# Editing a minibinder against bacterial glucosamine-6-phosphate deaminase

The binder covered a patch of bacterial glucosamine-6-phosphate deaminase where several helices and loops meet, with leucine, methionine and phenylalanine side chains lying among charged ones. The starting design was a 68-residue minibinder with three helices.

Target: MKIIVKKDYESLSNTAANIIKEEIEKKENFLLGLATGSTPIGTYKELIRFHKEEGLDFSKVVTFNLDEYLNIPYTNSNSYHYFMEENLFKHINVPKDNIHIPDGNAEDVGKFCREYDKKIEDYGGMDLQILGIGENGHIAFNEPDDELYLGTHIAGLTESTIKANSRFFDSIDEVPKKAITMGIGSIMKSKKILLLANGEKKAPMIAELLKQEKVSTKIPASFLLLHPDVVVILDEAAAKDYLKEV

Starting design: MSEASQEAFQAFERVRELYNDEDFDPNGPDAPEYRELMMAALEALMRFLKEDGITAEEMAAFRAVFRR

Here is the predicted structure of the unmutated complex.
Amino acid sequence: MKIIVKKDYESLSNTAANIIKEEIEKKENFLLGLATGSTPIGTYKELIRFHKEEGLDFSKVVTFNLDEYLNIPYTNSNSYHYFMEENLFKHINVPKDNIHIPDGNAEDVGKFCREYDKKIEDYGGMDLQILGIGENGHIAFNEPDDELYLGTHIAGLTESTIKANSRFFDSIDEVPKKAITMGIGSIMKSKKILLLANGEKKAPMIAELLKQEKVSTKIPASFLLLHPDVVVILDEAAAKDYLKEV
Amino acid sequence: MSEASQEAFQAFERVRELYNDEDFDPNGPDAPEYRELMMAALEALMRFLKEDGITAEEMAAFRAVFRR
Repeated sequence: MKIIVKKDYESLSNTAANIIKEEIEKKENFLLGLATGSTPIGTYKELIRFHKEEGLDFSKVVTFNLDEYLNIPYTNSNSYHYFMEENLFKHINVPKDNIHIPDGNAEDVGKFCREYDKKIEDYGGMDLQILGIGENGHIAFNEPDDELYLGTHIAGLTESTIKANSRFFDSIDEVPKKAITMGIGSIMKSKKILLLANGEKKAPMIAELLKQEKVSTKIPASFLLLHPDVVVILDEAAAKDYLKEV
Repeated sequence: MSEASQEAFQAFERVRELYNDEDFDPNGPDAPEYRELMMAALEALMRFLKEDGITAEEMAAFRAVFRR
């Protein structure tokens, strides 16, 4: 696990975007795993800038998102389909047929989950996976639990996640309670993983992950300690507790 | 080490050996083997984590595999 600490969120985002650019330029039909949330927004802005100003070409990139809510219209501004269109896809030249986001409105979600993993495999496997990390150590919707799923599956959201998401909906009853998510195995099969964390609220979890070096289903991100090629990019705020003396 | 922890360690050792092979091409004919080995390694680890937990010695062995 390689750890990079940057001064601020902008520097973190630029560093992440440069790594992604370099990897995309290495091969045709590059498979890029994408995340939602506030953390990767700055990285996506830098990728858009590279596309518009430096000619970074996404025409042969294939993308797969980690997750999507069950039973959400994609016109809803809280859907991950909407998020990805607004924050990345409409600004770059990735072909529409190369964009893959879990379909939370599929007729047979269990079949969709198996086919999602199979499609990643048929493309030759994920080349680079972008990840955020939750304050409780979750990655995608793989929440702390006694057991974790290896394949793409339906996950129930924790009460803390539902509460955190409620600020984006008119009422807590409208918050999705389930999602389709790539599992720990789906993520760990990636050839390279780029884990991003910014802000002071991440500091306790980052310190626990990087100092204790214990693998546990109670910290889903701890499985990344066993991956051969992980780059962790932090701003100083997220690294605050990690950088403290014991 | 327990039998379950030895199985998990050996599985991750095979993953690392394949990944660090000079002739390994992530886009070549051996790339599916890497992904299959990773899944098998994670399955072994999940059995281990349920049965025995992780000792400091076992965790050091896992870290040594990924530092090569």

Every structure and outcome here was computed, and no affinity was measured. Each candidate was built on the best design so far, called the working design, and compared with it. Edits always refer to binder residues.

## Candidate 1: N27Q and K50T

N27Q with K50T left the modelled interaction about the same. In the binder's first loop, glutamine kept asparagine's hydrogen bond to target K27 and added one to target D127. On helix 2, threonine still touched target E147 but could not form lysine's salt bridge. The effects may have cancelled, or both may have been small. Neither edit was kept.

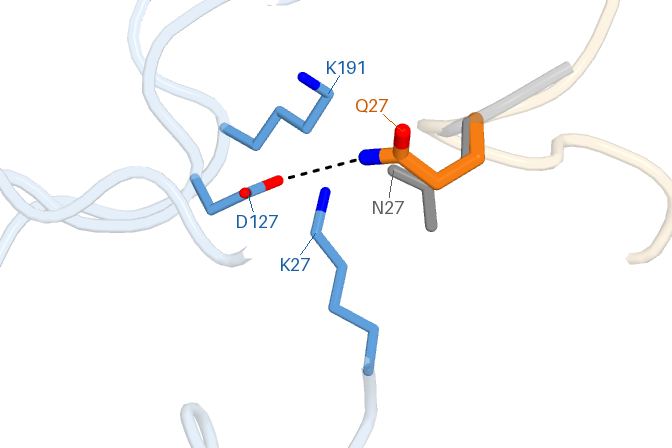
N27Q near target K27, D127 and K191, with the old side chain gray, the new one orange and target residues blue. The close-ups each come from a single predicted structure, whose polar contacts are dashed; only those that persist from model to model count as bonds in the text.

## Candidate 2: F12Y and M59F

Combining F12Y and M59F gave a predicted gain. On helix 1, tyrosine preserved the packing against target L226, and its hydroxyl allowed a hydrogen bond to that residue's backbone. On helix 3, methionine had touched only target K214, whereas the broad phenylalanine ring also reached E213, V215 and L225. Either edit could have helped, even though binder Y19 lost its hydrogen bonds. Both entered the working design.

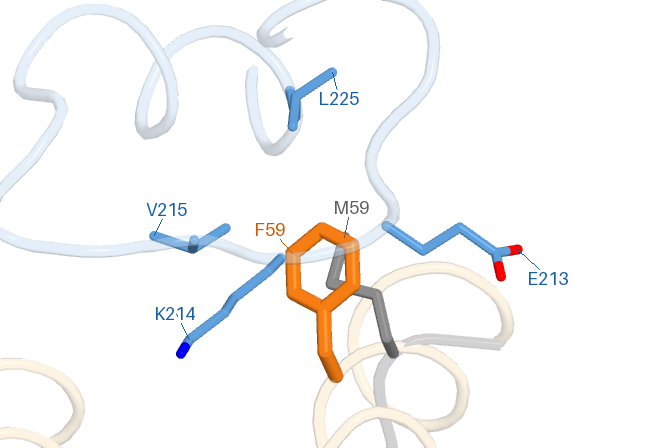
M59F beside target E213, K214, V215 and L225.

## Candidate 3: R35E

R35E caused a large predicted loss. The helix 2 arginine had formed a salt bridge with target E121, hydrogen-bonded to the backbone of target G124 and lain against G125 and K189. Glutamate retained only the K189 packing and put a negative charge near E121. Trading attraction for repulsion was the likely problem, and R35 stayed.

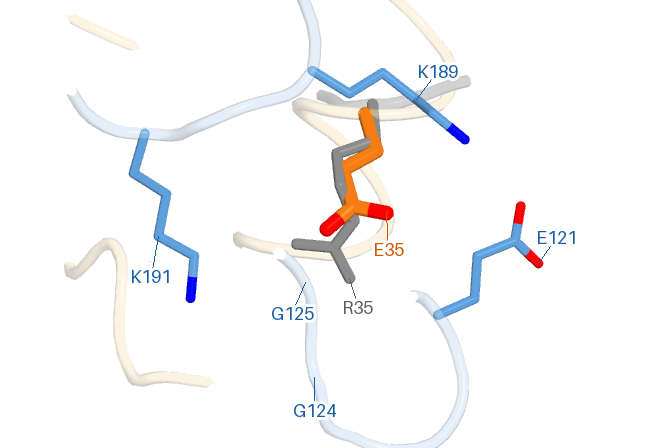
R35E among target E121, G124, G125, K189 and K191.

## Candidate 4: F62V

With F62V, the prediction was essentially unchanged. The helix 3 phenylalanine had only grazed target L226, and the smaller valine made no lasting contact. The ring apparently contributed little here, but the edit offered no advantage and was dropped.

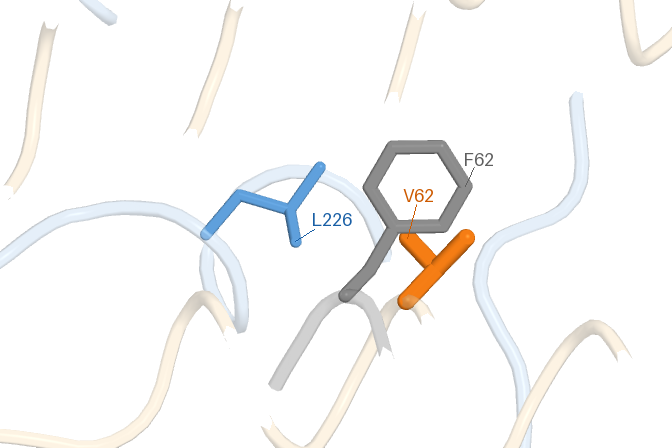
F62V near target L226.

## Candidate 5: N27D and A56P

The modelled interaction got stronger with N27D and A56P. Aspartate replaced asparagine's hydrogen bonds to target K27 and K191 with salt bridges, a reasonable match for neighboring lysines despite the nearby negative charge of target D127.

Position 56, in helix 3, had no consistent target contact as alanine or proline. Proline restricts the backbone, though, and binder I54 gained a backbone hydrogen bond with target V215, so an indirect contribution was possible. Both edits were carried forward.

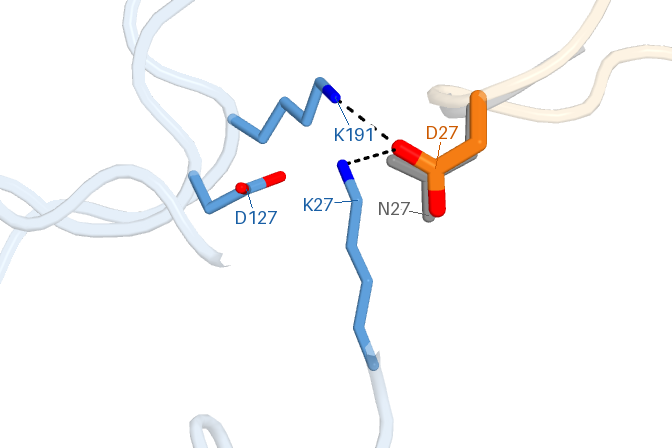
N27D with target K27, D127 and K191.

## Candidate 6: R35M and M39E

Together, R35M and M39E produced a predicted loss. Methionine at 35 preserved arginine's packing but lacked its salt bridge to target E121 and hydrogen bond to target G124. A turn along helix 2, glutamate at 39 paired with target K189, but gave up methionine's contacts with target L150 and G185 and sat near the negative E121. Either edit could have been costly, and both were discarded.

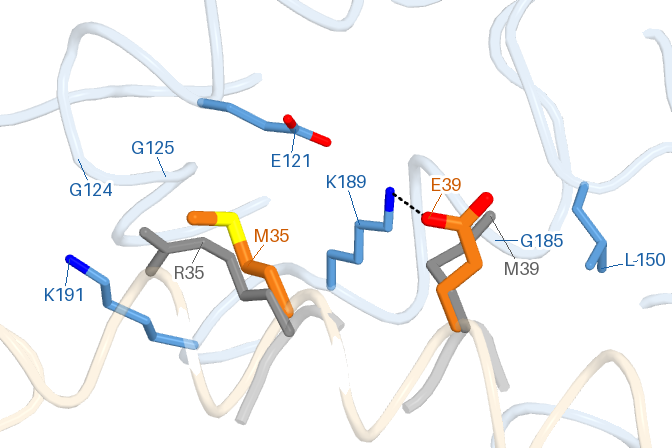
R35M and M39E facing target E121, G124, L150, G185 and K189.

## Candidate 7: Y12R and F62W

Y12R plus F62W made the modelled interaction much weaker. Arginine at 12 lost both tyrosine's packing on target L226 and its hydrogen bond to that backbone. Tryptophan at 62 touched L226 as phenylalanine had, while binder I54 came away from target V215. Losing the tyrosine was a plausible cause, though the bulkier tryptophan might also have disturbed the fit. The working design stood.

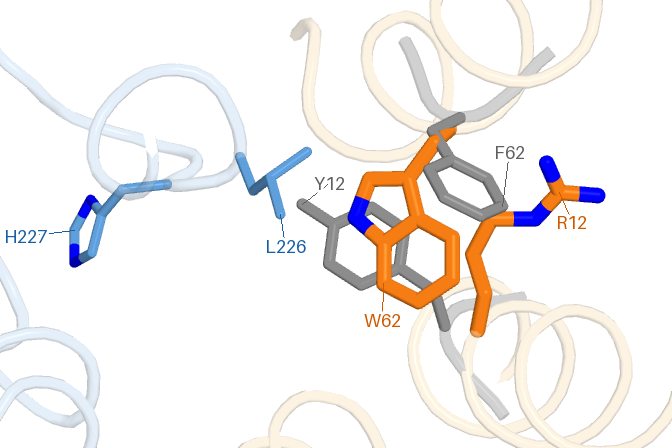
Y12R and F62W near target L226 and H227.

## Candidate 8: I54M

I54M brought a predicted gain. In the loop between helices 2 and 3, isoleucine had rested on target V215 and made a backbone hydrogen bond with it. Methionine lost that bond but packed against both target K214 and V215, and binder F59 exchanged its contact with target L226 for K214. The longer, unbranched side chain probably fitted this target loop better. M54 joined the working design.

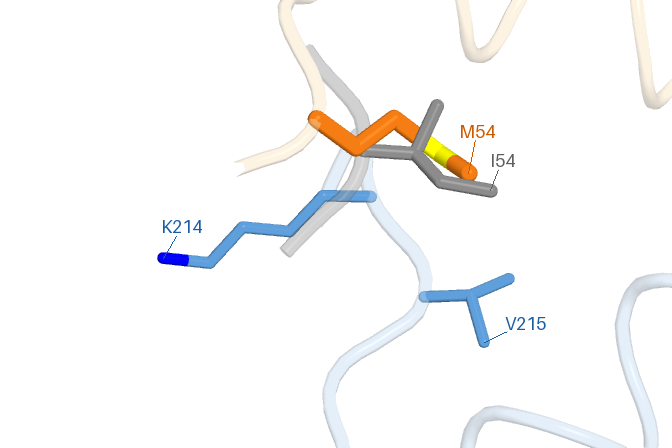
I54M beside target K214 and V215.

## Candidate 9: Y19R and Y34F

A large predicted loss followed Y19R and Y34F. On helix 1, arginine kept tyrosine's contact with target P228, adding a salt bridge to target D229 and a hydrogen bond to the K191 backbone. On helix 2, phenylalanine packed against target K189 and P228, where tyrosine had only brushed P228.

These local contacts did not explain the result. Elsewhere, however, binder Y12 lost its hydrogen bond and binder M54 left target K214, suggesting a shifted fit. Neither edit was retained.

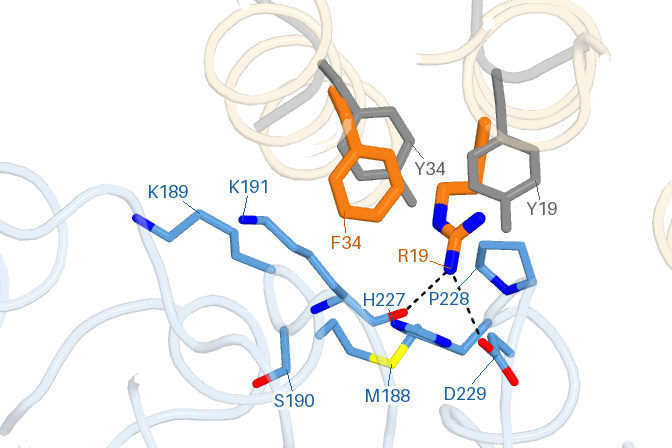
Y19R and Y34F near target K189, K191, P228 and D229.

## Candidate 10: V15I and D23G

V15I and D23G weakened the modelled interaction. Neither position 15 in helix 1 nor position 23 in the following loop had a persistent target contact, before or after. Binder Y12 lost its hydrogen bond to target L226, so extra bulk at 15 or flexibility at 23 might have acted indirectly. The pair was set aside.

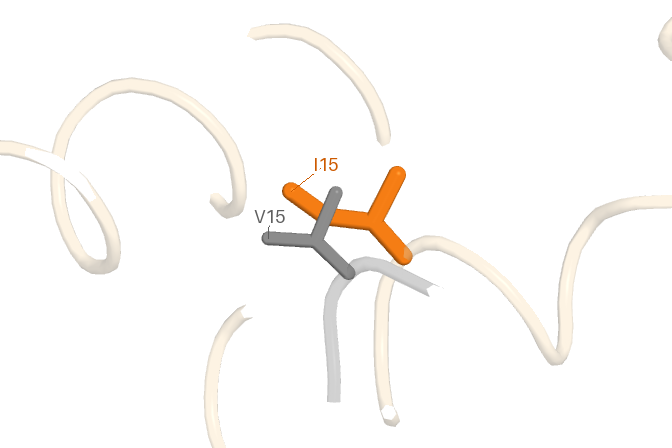
V15I, with no target residue close enough to be drawn.

## Candidate 11: F59M and F62M

The helix 3 pair F59M and F62M led to a predicted loss. F59 had covered target E213, K214, V215 and L225, but methionine only skimmed E213 and V215. M62 lost touch with target L226, and binder M54 lost its packing too. Since valine had been tolerated at 62 earlier, removal of the ring at 59 seemed the likelier cause. Both phenylalanines stayed.

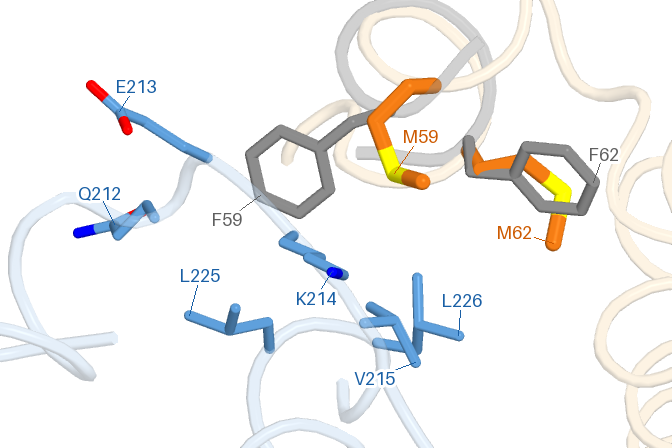
F59M and F62M beside target E213, K214, V215, L225 and L226.

## Candidate 12: D23G

On its own, D23G made no appreciable difference to the prediction. Neither aspartate nor glycine held a contact with the target from this loop. That pointed to V15I, alone or in combination, as the source of the loss in candidate 10. The working design kept D23.

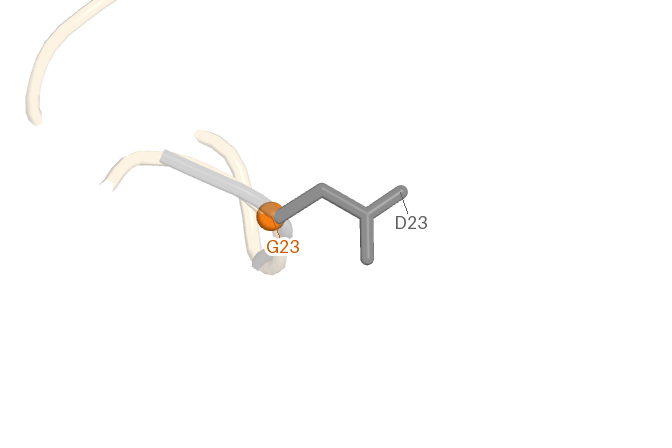
D23G, with no target residue near enough to be shown.

## Candidate 13: R35M

R35M alone made the modelled interaction weaker. Methionine again lay against target E121, G125 and K189, but without the salt bridge to E121 or the hydrogen bond to G124. Binder Y12 also lost its hydrogen bond. Together with the larger loss for glutamate, this suggested that packing was not enough and that arginine's charged, hydrogen-bonding tip mattered. R35 was retained.

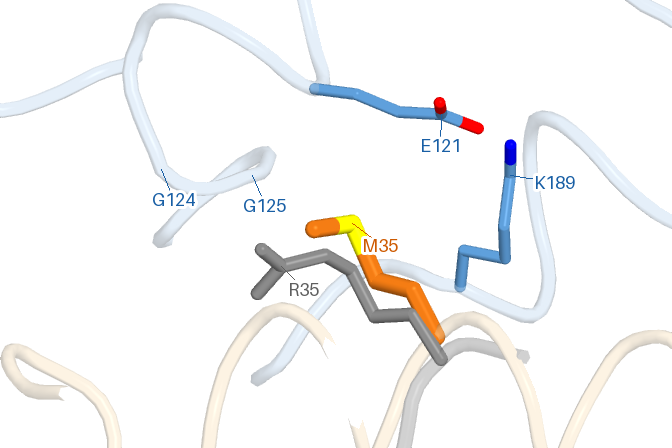
R35M against target E121, G124, G125 and K189.

## Candidate 14: Y34F

For Y34F, the outcome was a predicted loss. Removing the hydroxyl turned a glancing contact with target P228 into firmer packing, but binder L49 left target V215, and binder M54 left both K214 and V215. The cost may therefore have arisen elsewhere on the interface, and Y34 stayed. Candidate 9 had fallen further, hinting that Y19R added a penalty of its own.

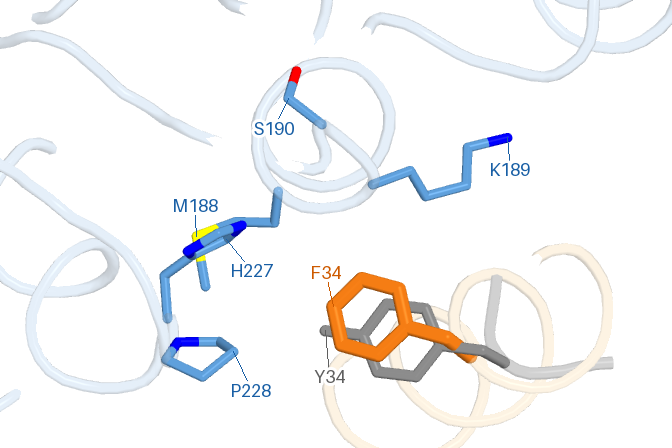
Y34F near target K189, S190 and P228.

## Candidate 15: Y19W and L49A

The modelled interaction got far weaker with Y19W and L49A. Tryptophan at 19 touched target P228 just as tyrosine had. On helix 2, leucine had packed against target V215, T217 and F223, while alanine made only a backbone hydrogen bond with T217. Emptying that largely nonpolar space was the more obvious explanation, although tryptophan's share was not isolated. Neither edit was adopted.

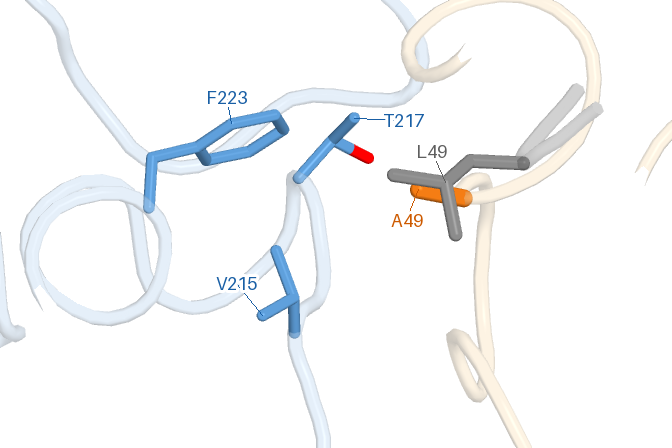
L49A facing target V215, T217 and F223.

## Candidate 16: F66W

F66W left the predicted interaction about level. Near the binder's C-terminus, tryptophan maintained phenylalanine's packing on target P228 and added a hydrogen bond to the backbone of target L226. Binder R63 also bonded to the target L225 backbone. The contacts did not reveal why these additions brought no benefit, and F66 remained.

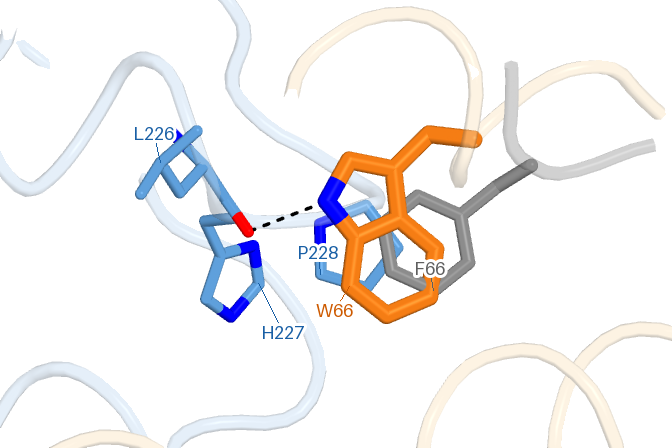
F66W beside target L226, H227 and P228.

## Candidate 17: M46D

M46D resulted in a predicted loss. The helix 2 methionine had spanned target L148, L150 and F223, but aspartate reached only L148. Binder L42 also lost contact with target F223, and binder Y12 lost its hydrogen bond. A short, charged side chain was probably a poor match for this greasy surface, so M46 stayed.

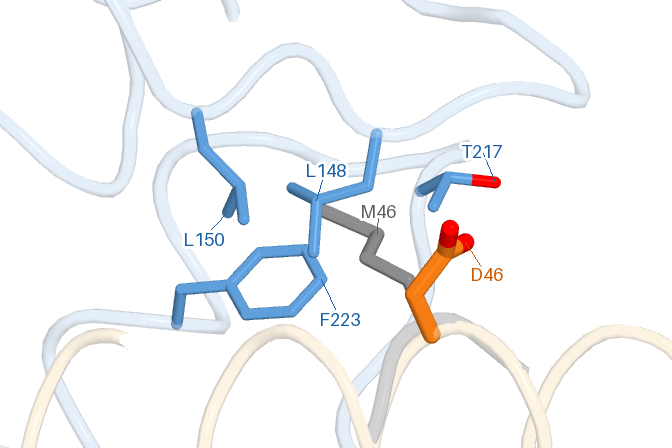
M46D among target L148, L150, T217 and F223.

## Candidate 18: M38I and L45E

With M38I and L45E, both on helix 2, the modelled interaction weakened sharply. Isoleucine kept methionine's contact with target M188 and added K189. Glutamate still touched target F223, but placed a carboxylate where leucine had offered a nonpolar surface. Binder M46 lost target L150, and binder Y12 again lost its hydrogen bond. The cost of shielding a charge from water was a plausible cause, though the edits were not separated. Both were dropped.

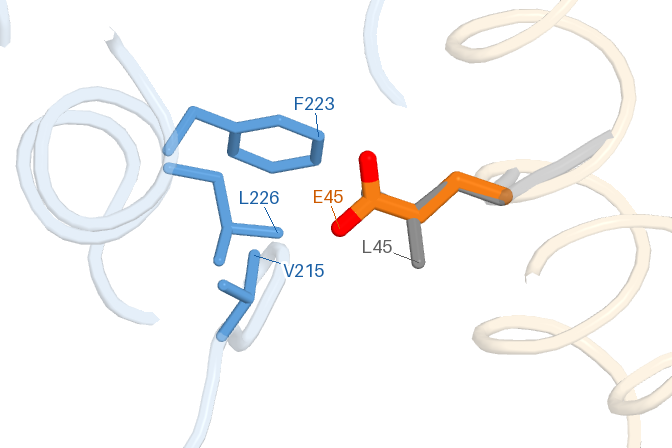
L45E near target V215, F223 and L226.

## The resulting design

The best design overall was candidate 8, carrying F12Y, N27D, I54M, A56P and M59F. It showed a large predicted gain over the start, and its interface was modelled with confidence.

Final design: MSEASQEAFQAYERVRELYNDEDFDPDGPDAPEYRELMMAALEALMRFLKEDGMTPEEFAAFRAVFRR

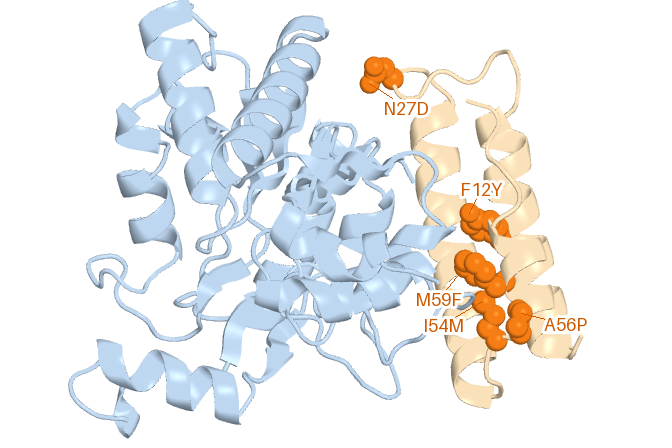
The whole final complex, with the target pale blue, the binder pale orange and side chains that differ from the start as orange spheres.

## What this target wants from a binder

The predictions favored a nonpolar face on helix 2, with binder M38, M39, L42, L45, M46 and L49 covering target L148, L150, M188 and F223. Beside it, they favored flexible methionine at binder position 54 and a broad ring at 59, against the target's E213 to V215 loop. Tyrosine at binder position 12 supplied both packing and a backbone hydrogen bond at target L226, a bond missing from many of the weaker models.

Among charged residues, the clearest predicted preference was arginine at binder position 35, facing target E121 and G124. Aspartate at 27 appeared to suit target K27 and K191, although its benefit was never separated from that of proline at 56.

The predictions argued against neutralizing or reversing the charge at 35, putting acids on the nonpolar face, and removing the hydroxyl of binder Y34. Less directly, they disfavored shrinking 49, enlarging 15, or placing arginine at 12 or 19. Binder positions 23, 62 and 66 each tolerated a substitution. Extra hydrogen bonds or salt bridges did not guarantee a predicted gain, particularly when established contacts were lost elsewhere.